Varying a minibinder against an archaeal PilT domain protein

The starting design was a helical minibinder of 93 residues, modelled with its first helix lying across an archaeal PilT domain protein. All structures and binding effects described here were computed, not measured.

Target sequence: MSQVSRSTPLFVDTNAFVAVFNEDDTHHDAATELLDGIGAGEYAYGPLYTSRYVLSETATTLLYGVGHAEAVEAVATVRDSSSINLIDVDPHRFDVTVKQFEQYDDQSISFIDHMNATLAEEYDISHIFAFDDDFATLGLTRVPVDTGEV

Starting design: MSRPGRKALTRLGAAILFWLLEIQQRAKEEAGSEEGAEDLRRMREELERLRRLYERYLEEGPDSPEGIERQLRIQLEAYKAWKEEVERRARER

Here is the predicted structure of the unmutated complex.
Amino acid sequence: MSQVSRSTPLFVDTNAFVAVFNEDDTHHDAATELLDGIGAGEYAYGPLYTSRYVLSETATTLLYGVGHAEAVEAVATVRDSSSINLIDVDPHRFDVTVKQFEQYDDQSISFIDHMNATLAEEYDISHIFAFDDDFATLGLTRVPVDTGEV
Amino acid sequence: MSRPGRKALTRLGAAILFWLLEIQQRAKEEAGSEEGAEDLRRMREELERLRRLYERYLEEGPDSPEGIERQLRIQLEAYKAWKEEVERRARER
């Protein structure tokens, strides 16, 4: 039914993963403090969700921005974690994203950000671990930016 | 300032954070087992001890990132072995 548990489901964006694995990232301290608080039971977020497209984008971004070893470790960490639900994107889900992407013709929101929003809507996830203003435009509550934990 | 710019230490810090997330989630799932809960508590304590050790090396400068990385790998391997054993025992119940 619509009764929400004590934990709030949280979608994880590419830039959150990049911030954690790149010490020089502007959001590194905020991202690591948020994860630390979730892991300590201080912040009630869970389950965590992301998509294989986010994982692919994370690997590419870390490869060019930080290094191959960092990209390899990030991919392994996300794939091996039982705490992160890695959503597959079948042709139907992809088509939903395409349609939304077409409709936002006066915005420069990336295809993957649209995909995150459409997957989040499908899973009834209203909160996203992200720093980009685009997610607020897409109707998601950004953690920690909009919620203030860190 | 709290962390040096060395890439290897950043990877170790990130890995520690994700393993602590997993321990927290497993603690919720294993609430019905006293032995399982105690094992998770011990593993969490070891990972947090390693985290504090690596933070000390960050503050003192780049002494031995390979030593910290080796200790983290040992602890992660111990956690994986423990996780497999717990899952095996659960299937036998």

At the centre of the interface, the binder's Phe18 sat in a largely hydrophobic pocket formed by target Phe17, Phe21, Leu35, Thr77 and Ile84. Binder Ala14, Leu17 and Leu21 extended the nonpolar face. Around it, binder Arg11 and Arg51 formed salt bridges with target Glu70 and Asp36, respectively, and other polar side chains added hydrogen bonds. Each mutant was compared with the parent sequence, meaning the best design up to that point.

1. The first mutation was glutamine 24 to valine, in helix 1, where the glutamine rested against target Gly39. Introducing it brought a decline in predicted binding. The mutant could not be placed reliably on the target. Short, branched valine may have lacked the reach, and it suits helices less well.

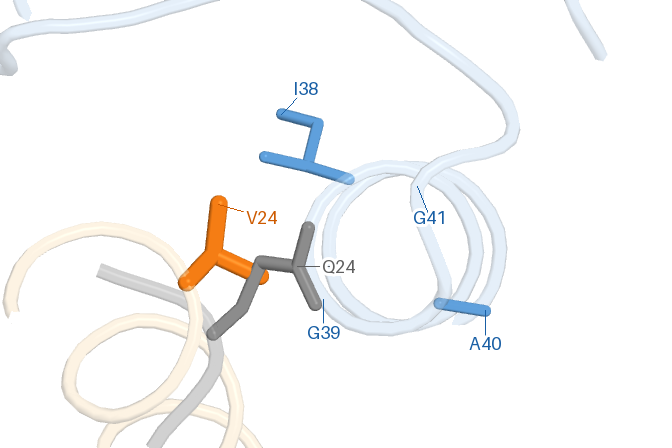
Glutamine 24 (gray) to valine (orange), with target Ile38, Gly39, Ala40 and Gly41 in blue. Here and below, any dashes link polar atoms that lie close in one sampled model; the text follows the consensus of the predictions, so the two can differ.

2. Glutamate 22 to lysine reversed the charge of a helix 1 residue that hydrogen-bonded to target Ser82 and, through its backbone, Ser83. Bearing this substitution, the binder was predicted to bind less strongly. No dependable pose emerged. Lysine's side chain cannot accept hydrogen bonds, which this serine-rich loop probably favored.

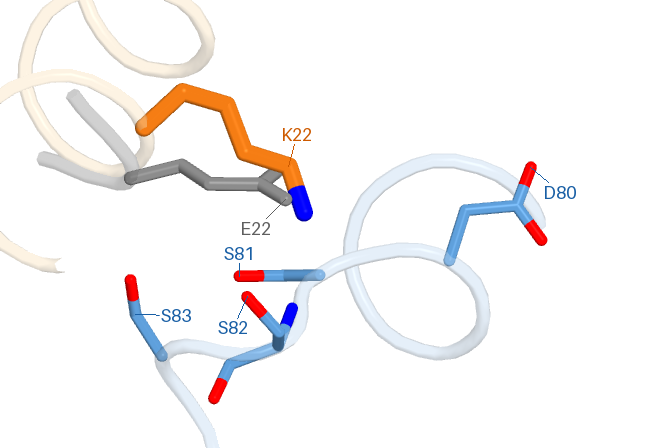
Glutamate 22 to lysine, overlaid on the parent pose beside target Ser81, Ser82 and Ser83.

3. Glutamate 22 to methionine put a flexible, nonpolar side chain by the same serines. The computed call was worse. The binding geometry was uncertain, but methionine presumably could not replace the carboxylate's hydrogen bonding.

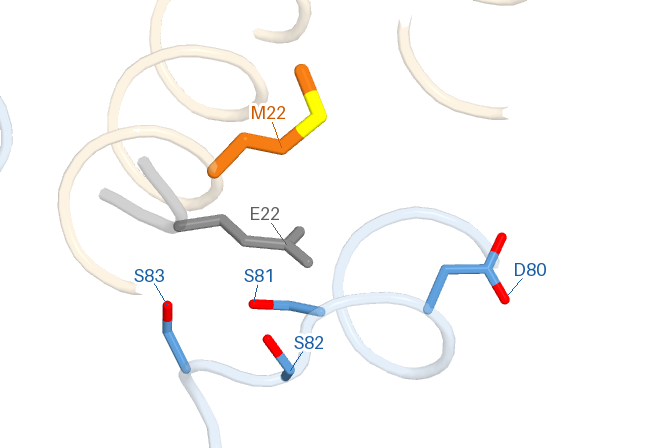
Glutamate 22 to methionine, overlaid on the parent pose beside target Ser81, Ser82 and Ser83.

4. Glutamate 22 to glutamine kept the shape of the residue bonded to target Ser82 while removing its charge. With this mutation, affinity was expected to decrease, and no reliable complex was obtained. Since even the closely related amide fell short, the loop seemed to prefer a charged acceptor.

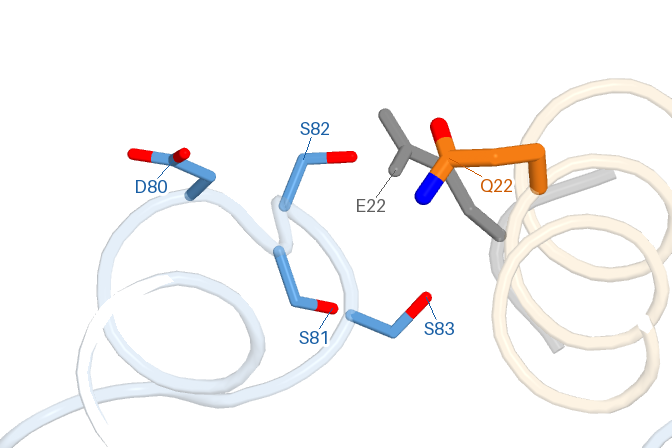
Glutamate 22 to glutamine, overlaid on the parent pose beside target Ser81, Ser82 and Ser83.

5. Lysine 7 to isoleucine altered an early helix 1 residue that lay against target Val66 and Glu70 and hydrogen-bonded to the Val66 backbone. Making this change lowered predicted binding and left the pose in doubt. Isoleucine has no side-chain donor, so losing that bond was a plausible cause.

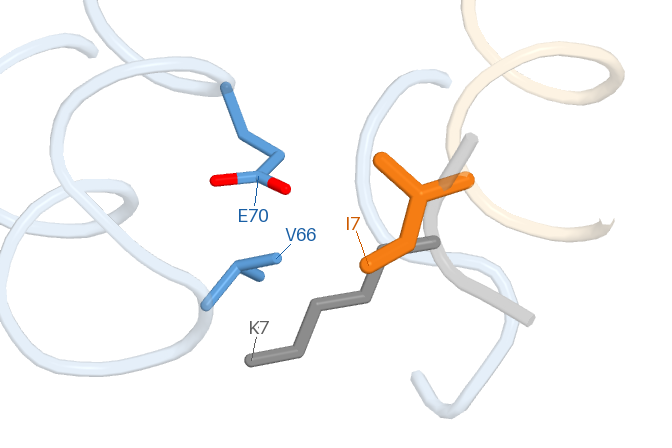
Lysine 7 to isoleucine, with target Val66 and Glu70.

6. Leucine 76 to lysine changed a helix 3 position with no consistent target contact. Carrying it, the binder was predicted to bind far more strongly, and this mutant became the parent sequence. The lysine made no steady contact at this stage either. Binder Leu20 now touched target Gly39, while binder Arg44 lost its hydrogen bond there. These shifts did not explain so large a gain, though added positive charge may have suited the acidic target.

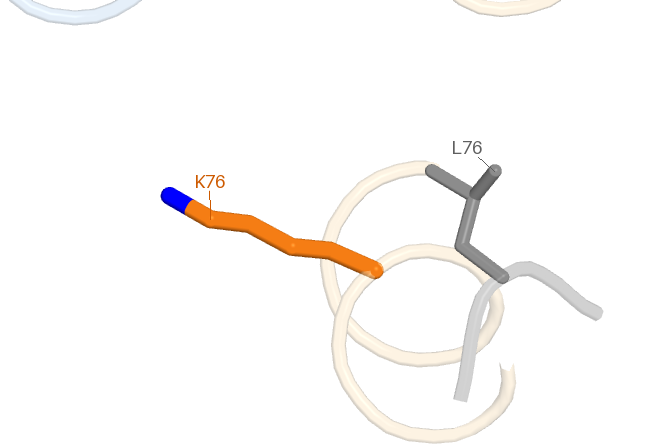
Leucine 76 to lysine, with no target residue near enough to draw.

7. Tryptophan 82 to phenylalanine shrank an aromatic residue in helix 3 that had no lasting contact with the target. The modelled verdict was far worse, with no trustworthy pose. Interface contacts offered no explanation; the larger ring may have supported the binder's own fold.

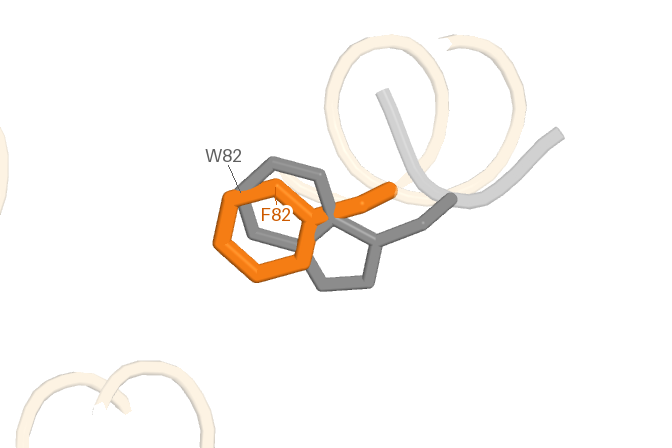
Tryptophan 82 to phenylalanine, with no target residue near enough to draw.

8. Threonine 10 to tryptophan enlarged a helix 1 residue that touched target Phe21 and Glu23 and hydrogen-bonded to the latter. In this case, predicted affinity fell sharply. The mutant found no convincing placement, perhaps because the bulky indole could not fit where threonine had.

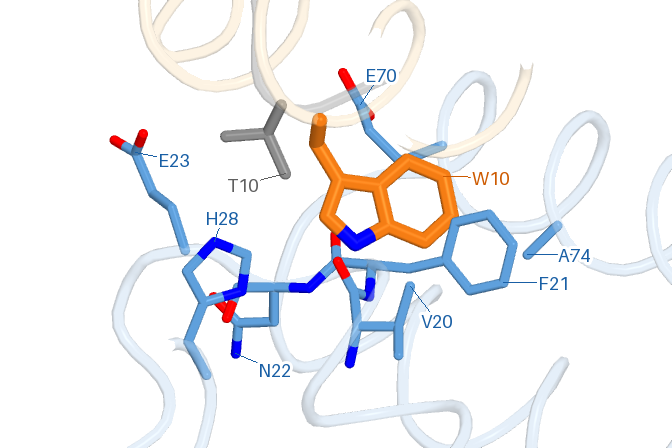
Threonine 10 to tryptophan, overlaid on the parent pose near target Val20, Phe21, Glu23 and His28.

9. Arginine 26 to isoleucine replaced a helix 1 residue that did not steadily engage the target. Introducing it improved predicted binding, and it joined Lys76 in the parent sequence. Ile26 had no regular target partner either, but binder Tyr79 gained a hydrogen bond to the backbone of target Asp80. The benefit was probably indirect, perhaps through how the helices settled together.

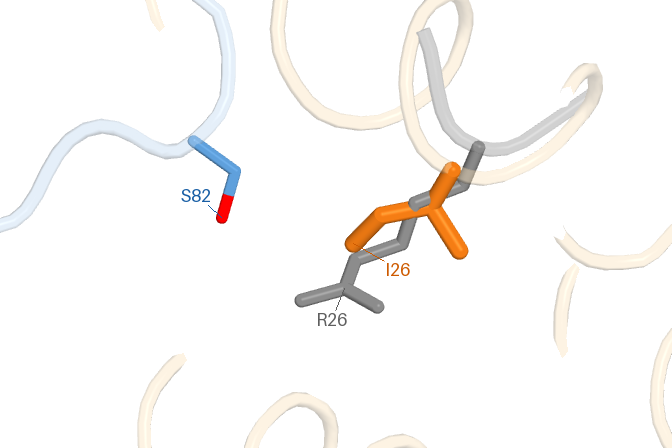
Arginine 26 to isoleucine, with target Ser82.

10. Lysine 7 to leucine removed the amine bonded to the backbone of target Val66. With leucine there, the binder was predicted to bind far less strongly. Leu7 touched only target Glu70, and binder Glu22 and Tyr79 lost their hydrogen bonds to target Ser83 and Asp80, respectively. Binder Arg3 took over the Val66 bond and binder Leu21 reached target Leu48, apparently without compensating. The lysine may have helped align the whole interface.

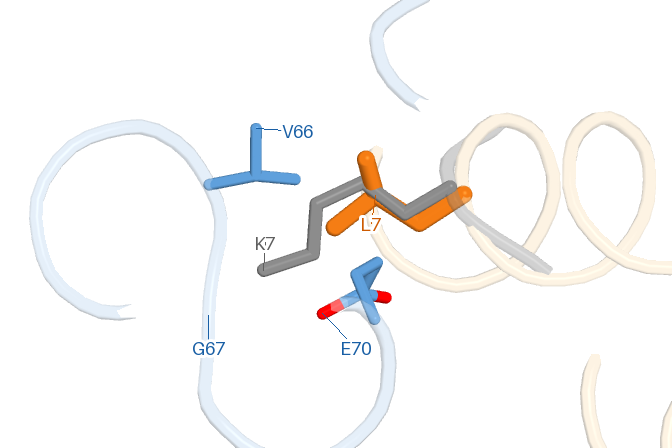
Lysine 7 to leucine, with target Val66, Gly67 and Glu70.

11. Leucine 20 to glycine removed a helix 1 side chain that leaned on target Gly39. The computed call was about the same, so the parent sequence stayed. Gly20 only grazed that residue, suggesting that the leucine's contact contributed little.

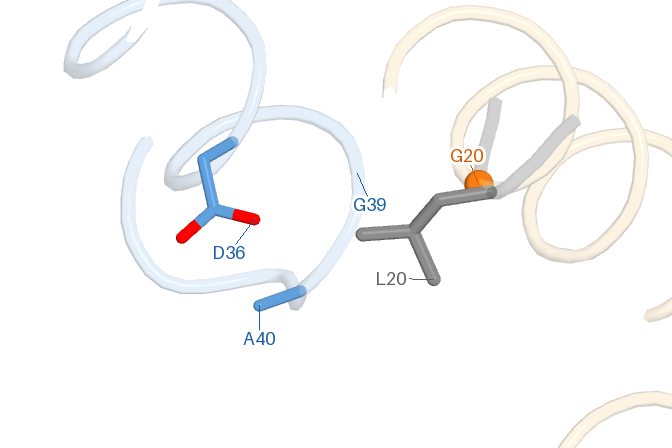
Leucine 20 to glycine, with target Asp36, Gly39 and Ala40.

12. Lysine 7 to phenylalanine put a ring where the lysine had met target Val66 and Glu70. Given this mutation, affinity was expected to drop steeply. No pose could be trusted. Like isoleucine and leucine, phenylalanine offered nonpolar bulk where a long hydrogen-bond donor seemed to be needed.

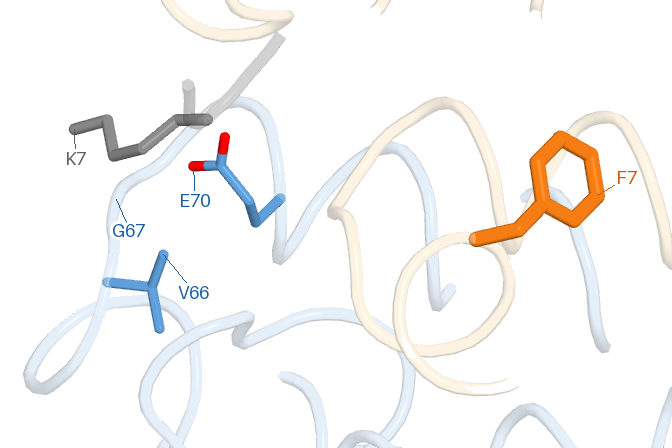
Lysine 7 to phenylalanine, overlaid on the parent pose near target Val66, Gly67 and Glu70.

13. Glutamate 22 to tyrosine replaced a residue that by now hydrogen-bonded to target Ser81 and Ser83 and to the backbone of Ser82 and Ser83. The swap produced a large decline in predicted binding, with no well-defined complex. A hydroxyl on a rigid ring probably could not reproduce the carboxylate's network.

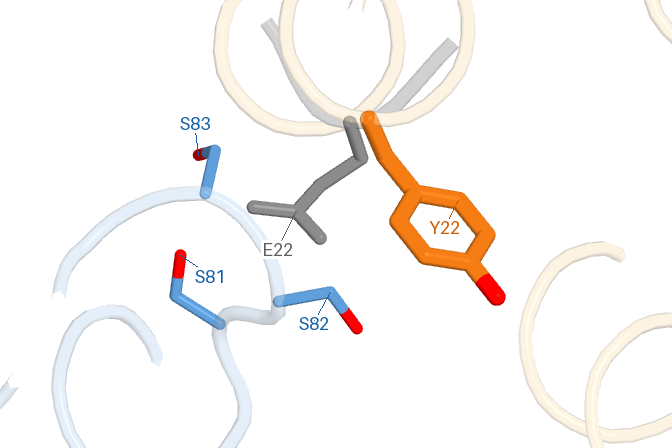
Glutamate 22 to tyrosine, overlaid on the parent pose beside target Ser81, Ser82 and Ser83.

14. Glycine 67 to glutamate added a side chain at a helix 3 position lacking steady target contact. Bearing it, the binder was predicted to bind more strongly, and the mutation was carried forward with Lys76 and Ile26. No new contact accounted for the gain. Glutamate favors helices more than glycine does, so it may have steadied the fold.

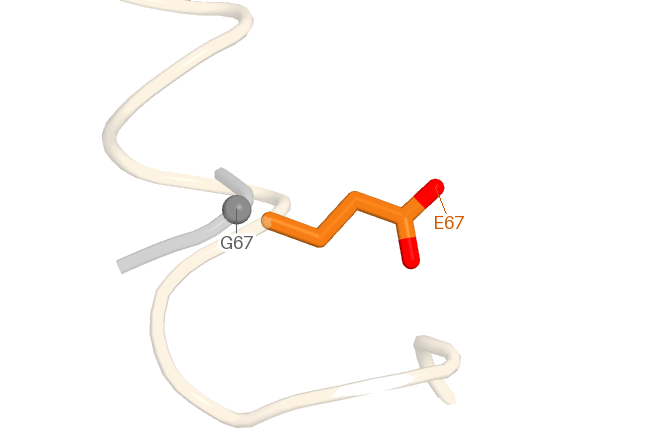
Glycine 67 to glutamate, with no target residue near enough to draw.

15. Leucine 20 to isoleucine moved the branch point of the side chain beside target Gly39. The predicted result was far worse. Ile20 kept that contact, but binder Lys83 lost a hydrogen bond to target Ser82. Because glycine had been tolerated, branching next to the backbone was a likelier cause than the loss of leucine.

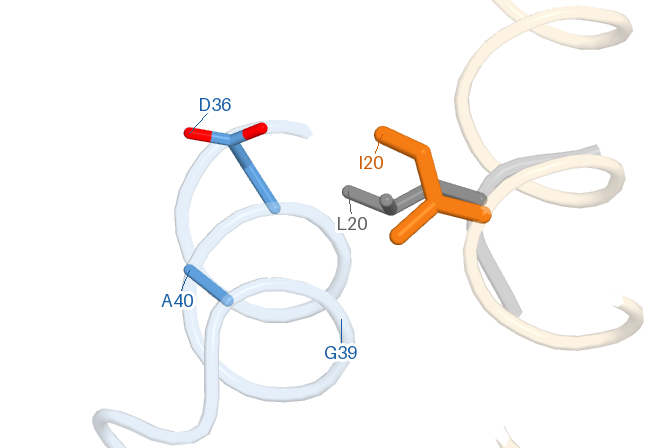
Leucine 20 to isoleucine, with target Asp36, Gly39 and Ala40.

16. Phenylalanine 18 to histidine changed the helix 1 ring nestled among target Phe17, Phe21, Leu35, Thr77 and Ile84. With histidine in place, computed affinity decreased greatly, and the binder's position became uncertain. A smaller, polar ring was probably costly to bury in this greasy pocket.

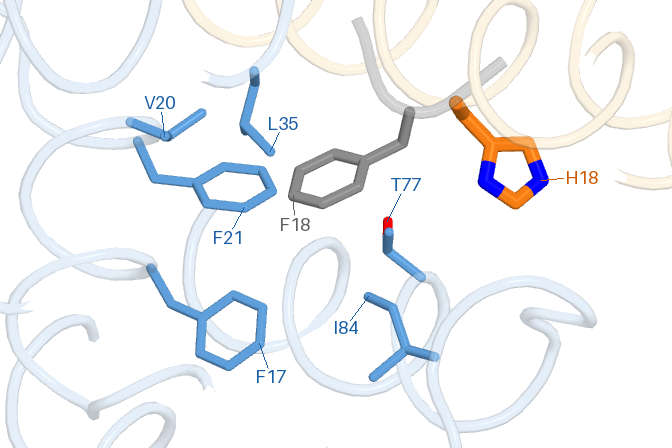
Phenylalanine 18 to histidine, overlaid on the parent pose among target Phe17, Phe21, Leu35, Thr77 and Ile84.

17. Alanine 15 to arginine lengthened a helix 1 residue that only brushed target Glu73. Introducing it gave essentially no shift in predicted binding, and it was not kept. Arg15 formed salt bridges with target Glu73 and Asp80, hydrogen-bonded to Thr77 and touched Ala76. Elsewhere, contacts were traded: binder Glu22 rearranged its bonds to the serines and Gln24 reached target Gly41, while binder Thr10 and Leu20 lost packing against target Glu23 and Gly39. Those losses, and the cost of stripping water from charges, may have offset the gains.

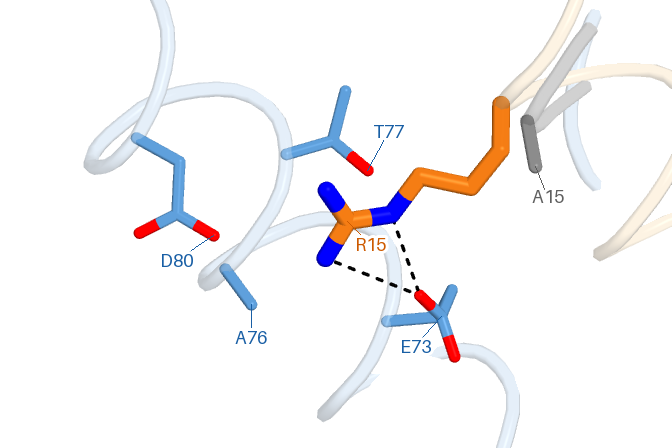
Alanine 15 to arginine, with target Glu73, Ala76, Thr77 and Asp80.

18. Glutamate 29 to phenylalanine altered a residue late in helix 1 that scarcely reached target Ser82. The computed call was no real difference, and the parent sequence stood. Phe29 found no steady target partner, and binder Gln25 lost contact with Ser82. The position was probably too peripheral to matter much.

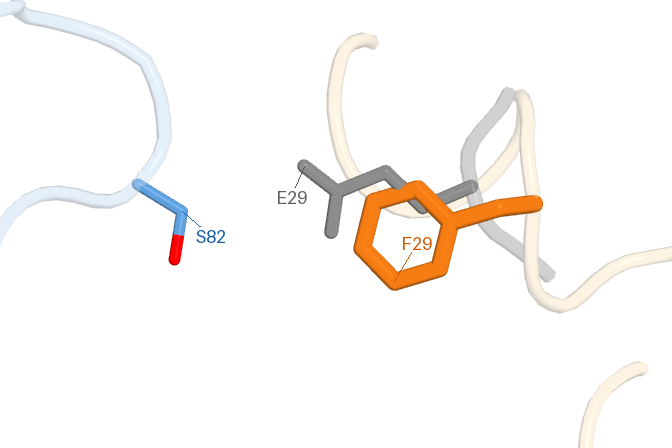
Glutamate 29 to phenylalanine, with target Ser82.

The best design overall was mutant 14, combining leucine 76 to lysine, arginine 26 to isoleucine and glycine 67 to glutamate. Its predicted binding was far better than the starting design's, and its interface was modelled with confidence. In that model helix 3 also took part: binder Lys76 formed a salt bridge with target Glu73, and binder Tyr79 and Lys83 hydrogen-bonded to the backbone of target Asp80.

Final design: MSRPGRKALTRLGAAILFWLLEIQQIAKEEAGSEEGAEDLRRMREELERLRRLYERYLEEGPDSPEEIERQLRIQKEAYKAWKEEVERRARER

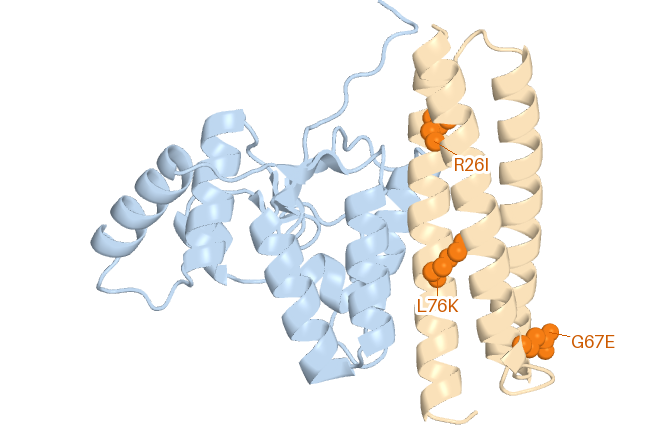
The final complex, with the target pale blue, the binder pale orange and side chains that differ from the start as orange spheres.

For this target, the predictions favored a helix presenting a nonpolar aromatic ring at binder position 18, a carboxylate at 22 for the serine loop, and a lysine at 7 for the backbone of target Val66. They also preferred compact threonine at 10 and long, polar glutamine at 24. Nonpolar residues at 14, 17 and 21 and arginines at 11 and 51 supported the interface, though they were never varied. The gains came from outside the original contact face, with lysine at 76, isoleucine at 26 and glutamate at 67. The predictions disfavored hydrophobic replacements for the polar anchors, histidine in the pocket, great bulk at 10, branching near the backbone at 20 or 24, and a smaller ring at 82. Extra contacts alone, as at position 15, did not improve predicted binding.